# Editing a minibinder against a PLAT domain-containing protein

Our target is a PLAT domain-containing protein from Caulifigura coniformis.

Target sequence: MPVEQTFGVVTVVSRERVTSLLTIVAGDTYGEDAGQFVVVRVQDDSLPDLSSATLTFTAKHRFANAMISGTGVLVSQTSSGVEINVSIPSTETAKGRAYHGEGWLFDLQADFGEGVKRTIAGPSAPCRVLADQTC

Starting binder: SKKTYLFRQKETGNTLAYEAYLIKDGDRYTLRFVTPEGEEFENEADKEDYEFVLEDFRNNPDWELISEN

Co-folded model of the target and the binder:
């Protein structure tokens, strides 16, 4: 299935299969204060109830120790999928500047407590980081 | 003149390894990453990002400097 590039929005089918390439701008803030989120839409009819789970976004460079971490908030969940808004502080997105380009992978993990965890997107979903001009 | 650093991911029991070529050619800096299957990811970098990445690879215990020419 072809992967299209989108800024800050990605649709994941069946956990690992994506229909678009997630793009994150290094140095940008994602969150309510910035008026933008990384939006992850997961089309999956087998997901447990996520309403009480802690949602963590992680993007990692395939070749280096560079990592970008963010926090997810459940926007909606139906029997066919979920929508999650991910907030990422600028101090985290800035970590990707030197490694800008393709070669990043992300996941989104739900933590239900008591050691119960589930990856709901990824673990190898493709991601791209853009460097801004003003950094 | 052209200077190339080649780093290779340390082997975990296989001959297949990831490689990184950090290339300085005059005022142009290139980062090239190669998978064991030969897939390449290549990007231009400014000097500051190039030097940051070079230092990052030099200090990374999972990667070994193979050549410097």

Every structure and every effect on binding here is computed from models of the complex, not measured.

## 1. V to M at position 53

We begin in the binder's helix, with V to M at position 53. The starting design, our reference, has no reliable placement on the target, so we can't say what V53 touches. Here's what the edit does: it lowers predicted affinity. The longer, more flexible side chain leaves the placement uncertain, and we keep the reference.

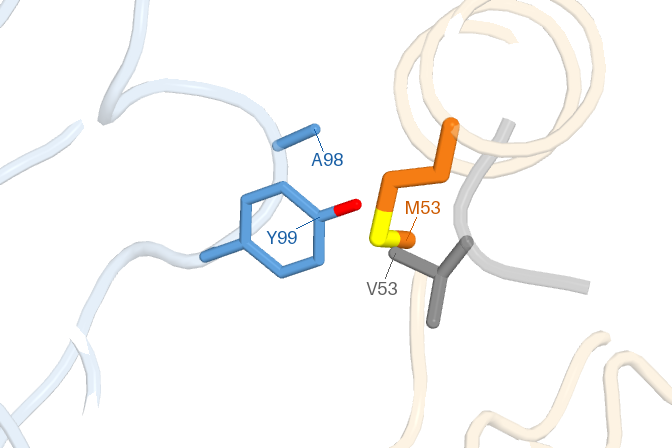
V to M at binder position 53, with the old side chain in gray, the new one in orange and target A98 and Y99 in blue. Here and below, any dashes link polar atoms that lie close in one sampled model; the text counts only contacts that most of the models share.

## 2. F to M at position 52

Next door, the aromatic F52, its contacts also unknown, becomes methionine. This binder is predicted to underperform the reference. It doesn't settle on the target either, so we have no contacts to explain why.

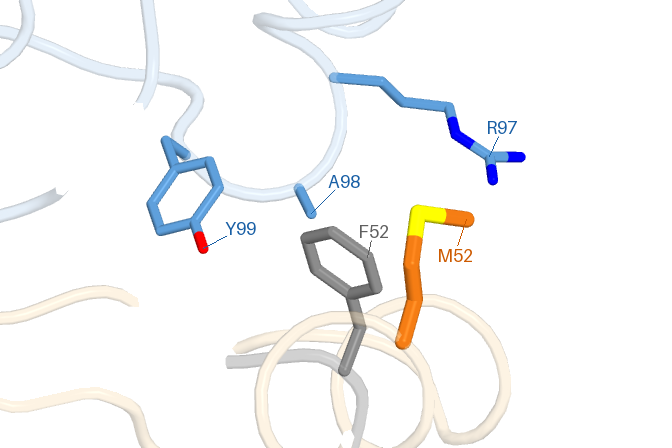
F to M at binder position 52, with target R97, A98 and Y99.

## 3. D to I at position 49

Still in the helix, we trade the acidic D49, which has no established partner, for a hydrophobic isoleucine. We score the variant, and the predicted verdict is detrimental. Losing the charge might matter, but the docking is too uncertain to tell.

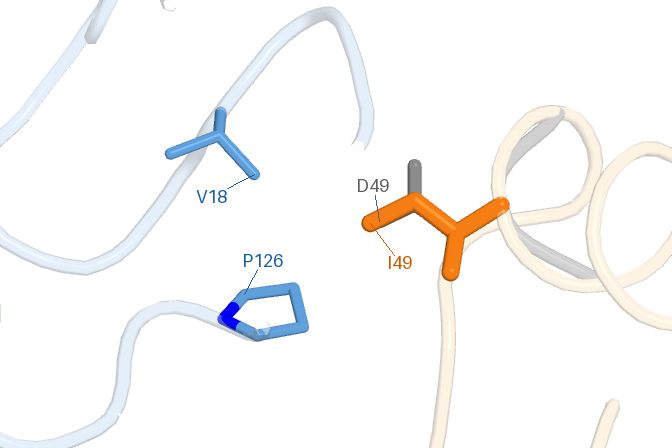
D to I at binder position 49, the old binder overlaid on the new pose, with target V18 and P126.

## 4. D to Q at position 56

Another helix aspartate without known contacts, D56, becomes a longer, neutral glutamine. What does that do? It lowers predicted affinity, and we still can't place the binder.

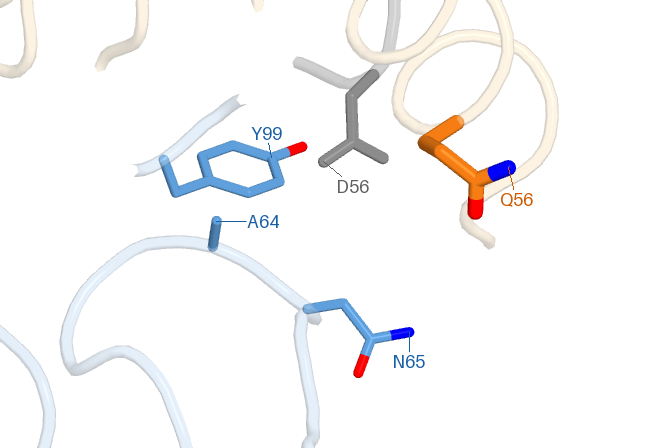
D to Q at binder position 56, with target A64, N65 and Y99.

## 5. T to R at position 35

Now to the binder's third strand, where the small T35, partners unknown, becomes a long, positive arginine. This binder falls behind the reference in the prediction. No dependable interface appears to tell us why.

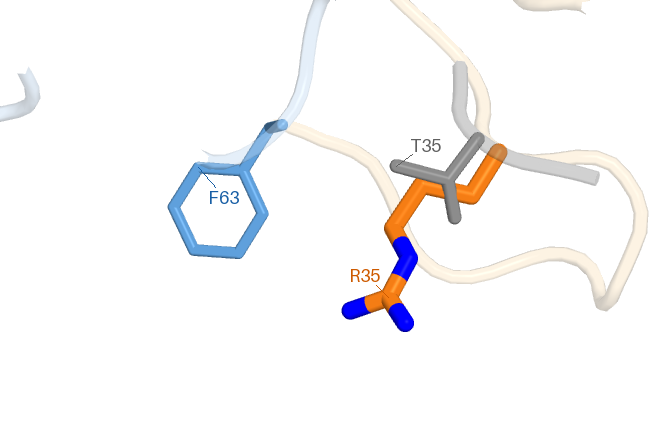
T to R at binder position 35, the old binder overlaid on the new pose, with target F63.

## 6. F to W at position 41

On the fourth strand, F41, again without assignable contacts, grows into tryptophan. The computed verdict is unfavorable. The larger ring system leaves the docking unresolved.

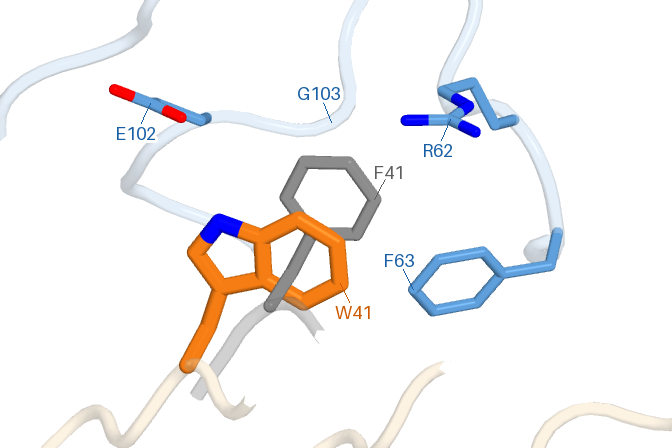
F to W at binder position 41, with target R62, F63, E102 and G103.

## 7. F to M at position 33

Back on the third strand, we don't know what F33 touches, and we swap its ring for methionine. Here's the effect: expected affinity drops. The side chain stays hydrophobic, and the binder stays unplaced.

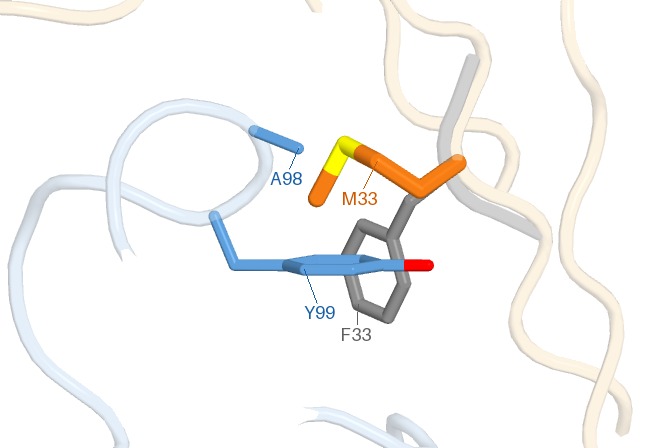
F to M at binder position 33, the old binder overlaid on the new pose, with target A98 and Y99.

## 8. T to L at position 35

We return to T35, still without a known partner, and make it leucine. The binder with leucine is predicted to trail the reference, and its position is uncertain. Both replacements here give up threonine's beta-branching, which suits strands, so that may be a shared cost.

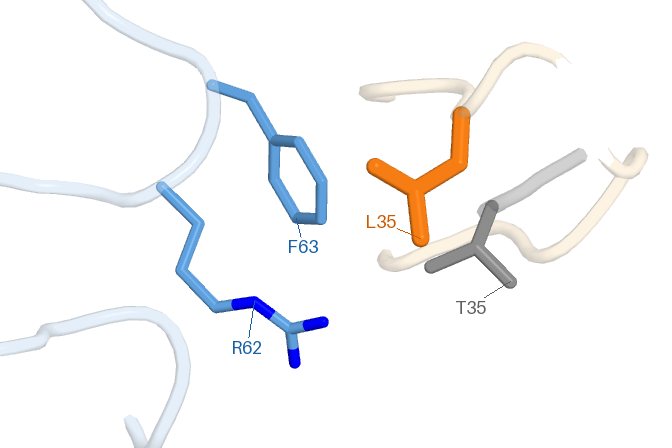
T to L at binder position 35, with target R62 and F63.

## 9. V to I at position 53

In the helix, V53, its contacts still undefined, gains one carbon to become isoleucine. Scored against the reference, the edit is predicted to be harmful. Two larger side chains have now lost ground here, perhaps for lack of room, though neither gives a trustworthy complex.

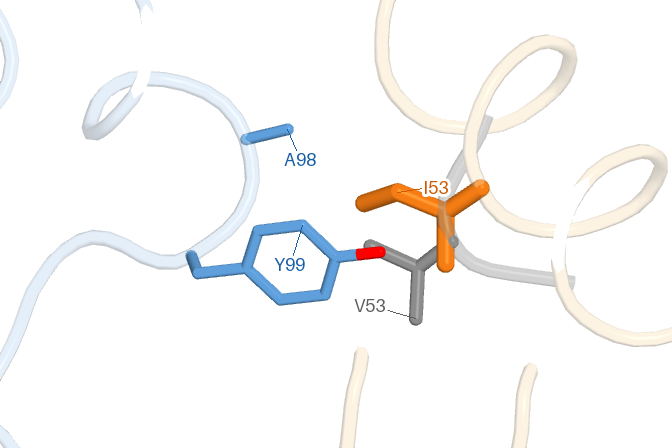
V to I at binder position 53, with target A98 and Y99.

## 10. F to K at position 33

This time F33, with no partner we can name, becomes a positively charged lysine. Here's what that does: it weakens predicted binding. The docking stays ambiguous and offers no explanation.

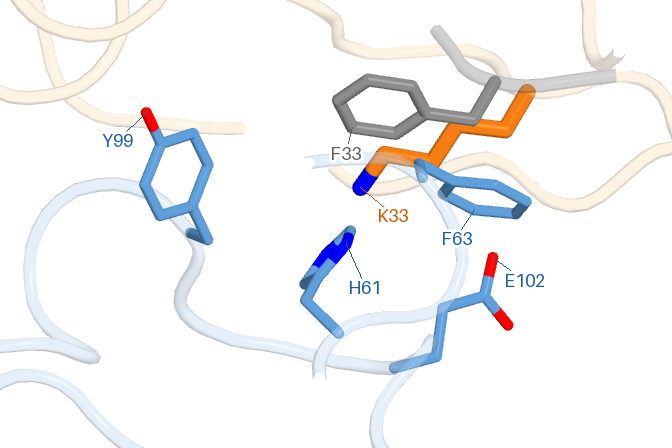
F to K at binder position 33, with target H61, F63, Y99 and E102.

## 11. E to Y at position 19

On the second strand, the acidic E19, contacts unknown, becomes an aromatic tyrosine. This binder is expected to bind less well than the reference. Again, there's no firm interface to interpret.

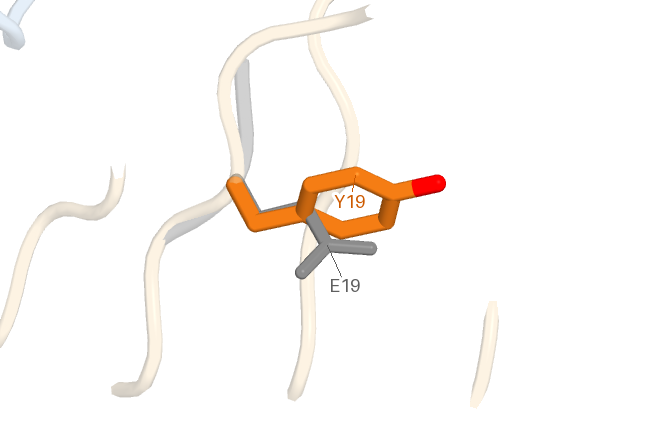
E to Y at binder position 19, the old binder overlaid on the new pose, with no target residue close enough to draw.

## 12. D to G at position 46

In the loop before the helix, D46, with no established contacts, becomes glycine. The modelled verdict is detrimental, and the placement remains doubtful. Glycine removes a charge and loosens the backbone, and either could contribute.

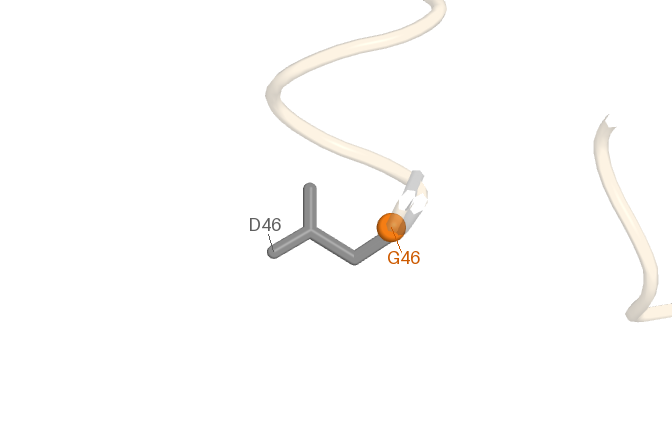
D to G at binder position 46, the old binder overlaid on the new pose, with no target residue close enough to draw.

## 13. F to Y at position 33

Now F33, its partners still unknown, gains a hydroxyl to become tyrosine. The effect is lower predicted affinity, with no settled docking. Methionine, lysine and tyrosine all lose to phenylalanine, which suggests a preference for a plain, nonpolar ring.

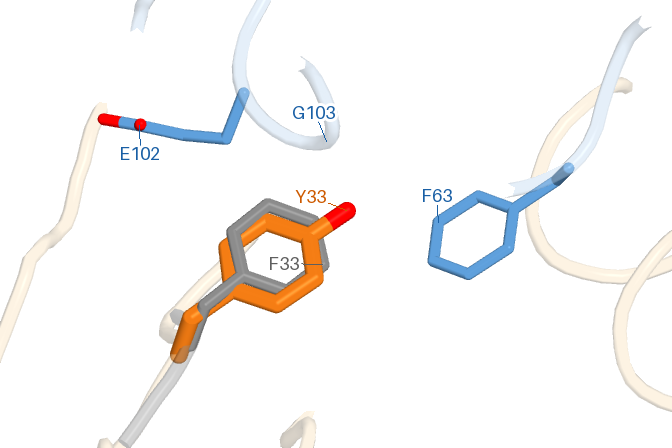
F to Y at binder position 33, the old binder overlaid on the new pose, with target F63, E102 and G103.

## 14. W to Y at position 63

On the fifth strand, W63, likewise without known contacts, becomes tyrosine. This binder is predicted to outbind the reference by a wide margin, and it becomes our new reference.

We now have a credible complex. Binder Y63 rests against target F63, which happens to share its number, and hydrogen-bonds to that residue's backbone. Tyrosine probably offers a ring and a polar group in a geometry that the bulkier tryptophan can't match.

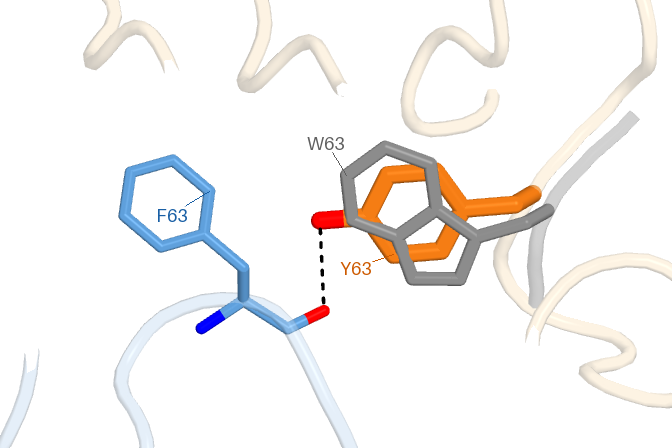
W to Y at binder position 63, with target F63.

## 15. E to W at position 48

Next is E to W at position 48, in the helix, where the glutamate only grazes target R97. We score it, and the predicted verdict is strongly detrimental, so the reference stands.

The binder loses its defined placement altogether. So faint a contact hardly explains that. Perhaps the negative charge helps near the arginine, or the bulky ring gets in the way.

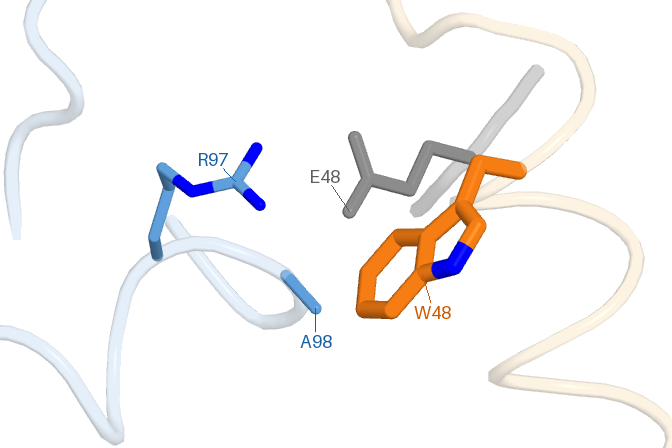
E to W at binder position 48, the variant overlaid on the earlier design's pose, with target R97 and A98.

## 16. Y to I at position 63

Binder Y63, which lies against target F63 and bonds to its backbone, now becomes isoleucine. Here's what happens: predicted affinity falls sharply, and we keep the tyrosine.

I63 still touches target F63, but its side chain can't hydrogen-bond. The interface shifts too. Binder Y18 picks up target R62 and binder A20 meets target F63, while binder T35 and F41 lose F63 and binder F33 loses target Y99. With both tryptophan and isoleucine faring much worse, tyrosine's particular shape and hydroxyl seem to hold the binder in register.

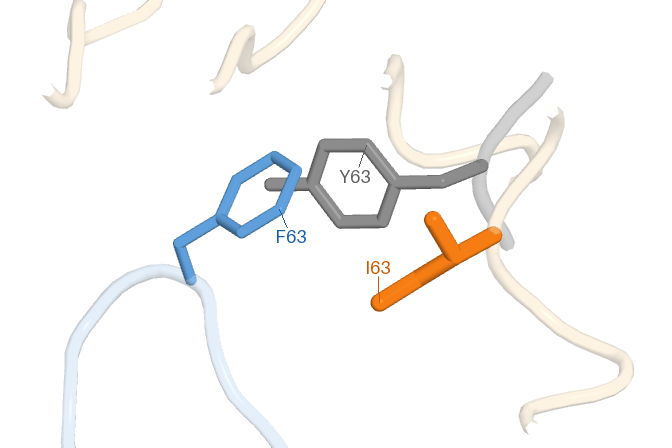
Y to I at binder position 63, with target F63.

## 17. E to M at position 39

On the fourth strand, E39 forms a salt bridge with target R62, and we make it methionine. This binder is predicted to underperform the reference, so the glutamate stays.

M39 finds no lasting partner on the target. The likely cost is the lost charge pair, which a neutral side chain of similar length can't replace.

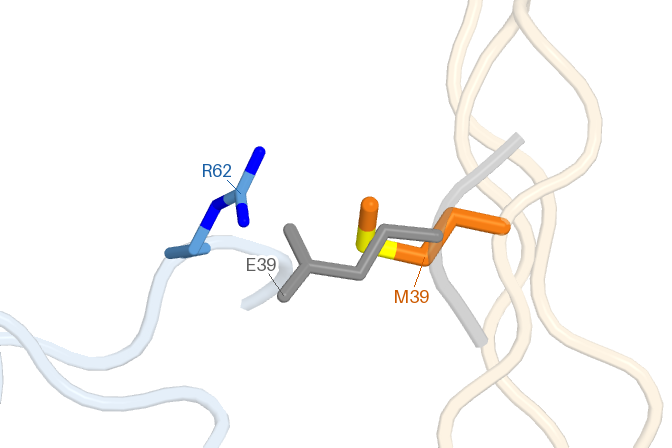
E to M at binder position 39, with target R62.

## 18. V to A at position 53

In the current reference, helix residue V53 sits against target A98 and Y99, and we trim it to alanine. The predicted verdict is strongly beneficial, and this variant becomes the reference.

A53 keeps only Y99, but binder L31 now reaches that tyrosine as well. Binder N43 moves its hydrogen bond from the backbone of target H100 to that of A98. A smaller side chain probably lets this target loop seat more snugly, and alanine also suits a helix. That fits the losses with methionine and isoleucine, although those came before the binder had a clear placement.

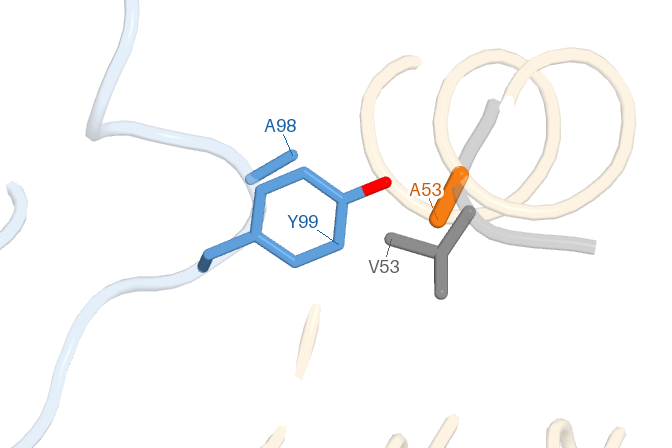
V to A at binder position 53, with target A98 and Y99.

## 19. E to I at position 40

On the fourth strand, E40, which makes no persistent contact with the target, becomes isoleucine. Here's what the edit does: it lowers predicted affinity, so we keep the glutamate.

I40 doesn't engage the target either, and the contacts leave this result unexplained.

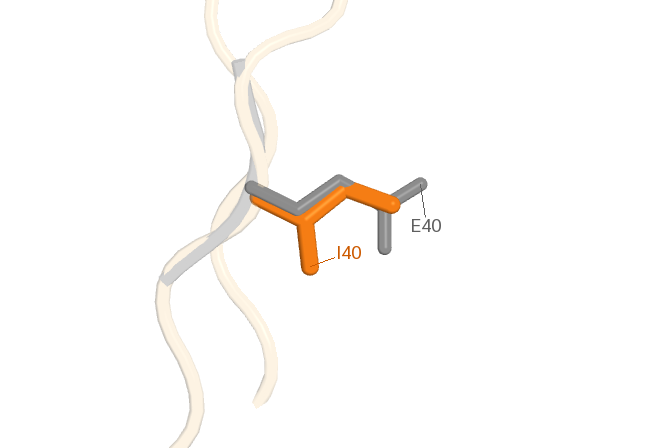
E to I at binder position 40, the old binder overlaid on the new pose, with no target residue close enough to draw.

## What this target wants

The best design comes from variant 18 and carries two edits, W to Y at position 63 and V to A at position 53. It has a confidently modelled interface and is predicted to bind far better than the start.

Final binder: SKKTYLFRQKETGNTLAYEAYLIKDGDRYTLRFVTPEGEEFENEADKEDYEFALEDFRNNPDYELISEN

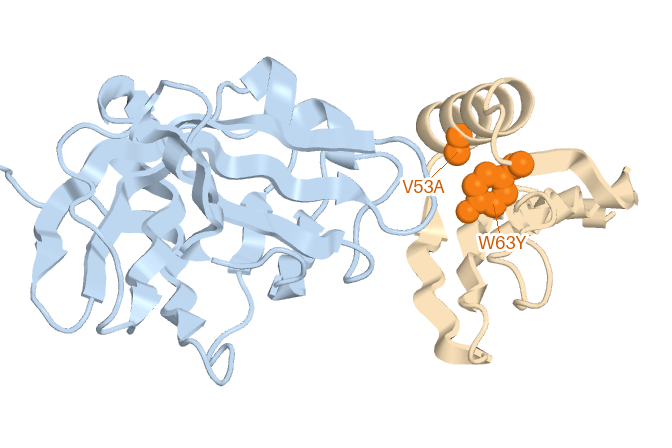
The whole final complex, with the target in pale blue, the binder in pale orange and the side chains that differ from the start as orange spheres.

So what do the predictions favor? First, a largely aromatic cradle for target F63, built from binder Y18, F33, T35, F41 and Y63, with Y63 also bonding to its backbone. Binder F33 extends to target H61 and Y99, and binder F41 to target R62, E102 and G103.

Second, a close fit around target A98 and Y99. Binder L31, F57 and a small residue at 53 meet Y99, while binder D56 hydrogen-bonds to it. Binder F52 covers target A98, and binder F57 also touches target A64. Binder N43 bonds to the A98 backbone, and the backbone of binder E44 bonds to target H100.

Third, acids facing the target's arginines: binder E39 for R62, and binder D46 and D49 for R97.

The predictions argue against neutralizing those acids, adding bulk at 53, putting tryptophan or isoleucine at 63, and replacing the glutamates at 48 and 40 with hydrophobic residues. They also favor leaving binder F33, T35, F41, F52 and D56 alone, though those positions, like 46 and 49, were edited only while the docking was uncertain.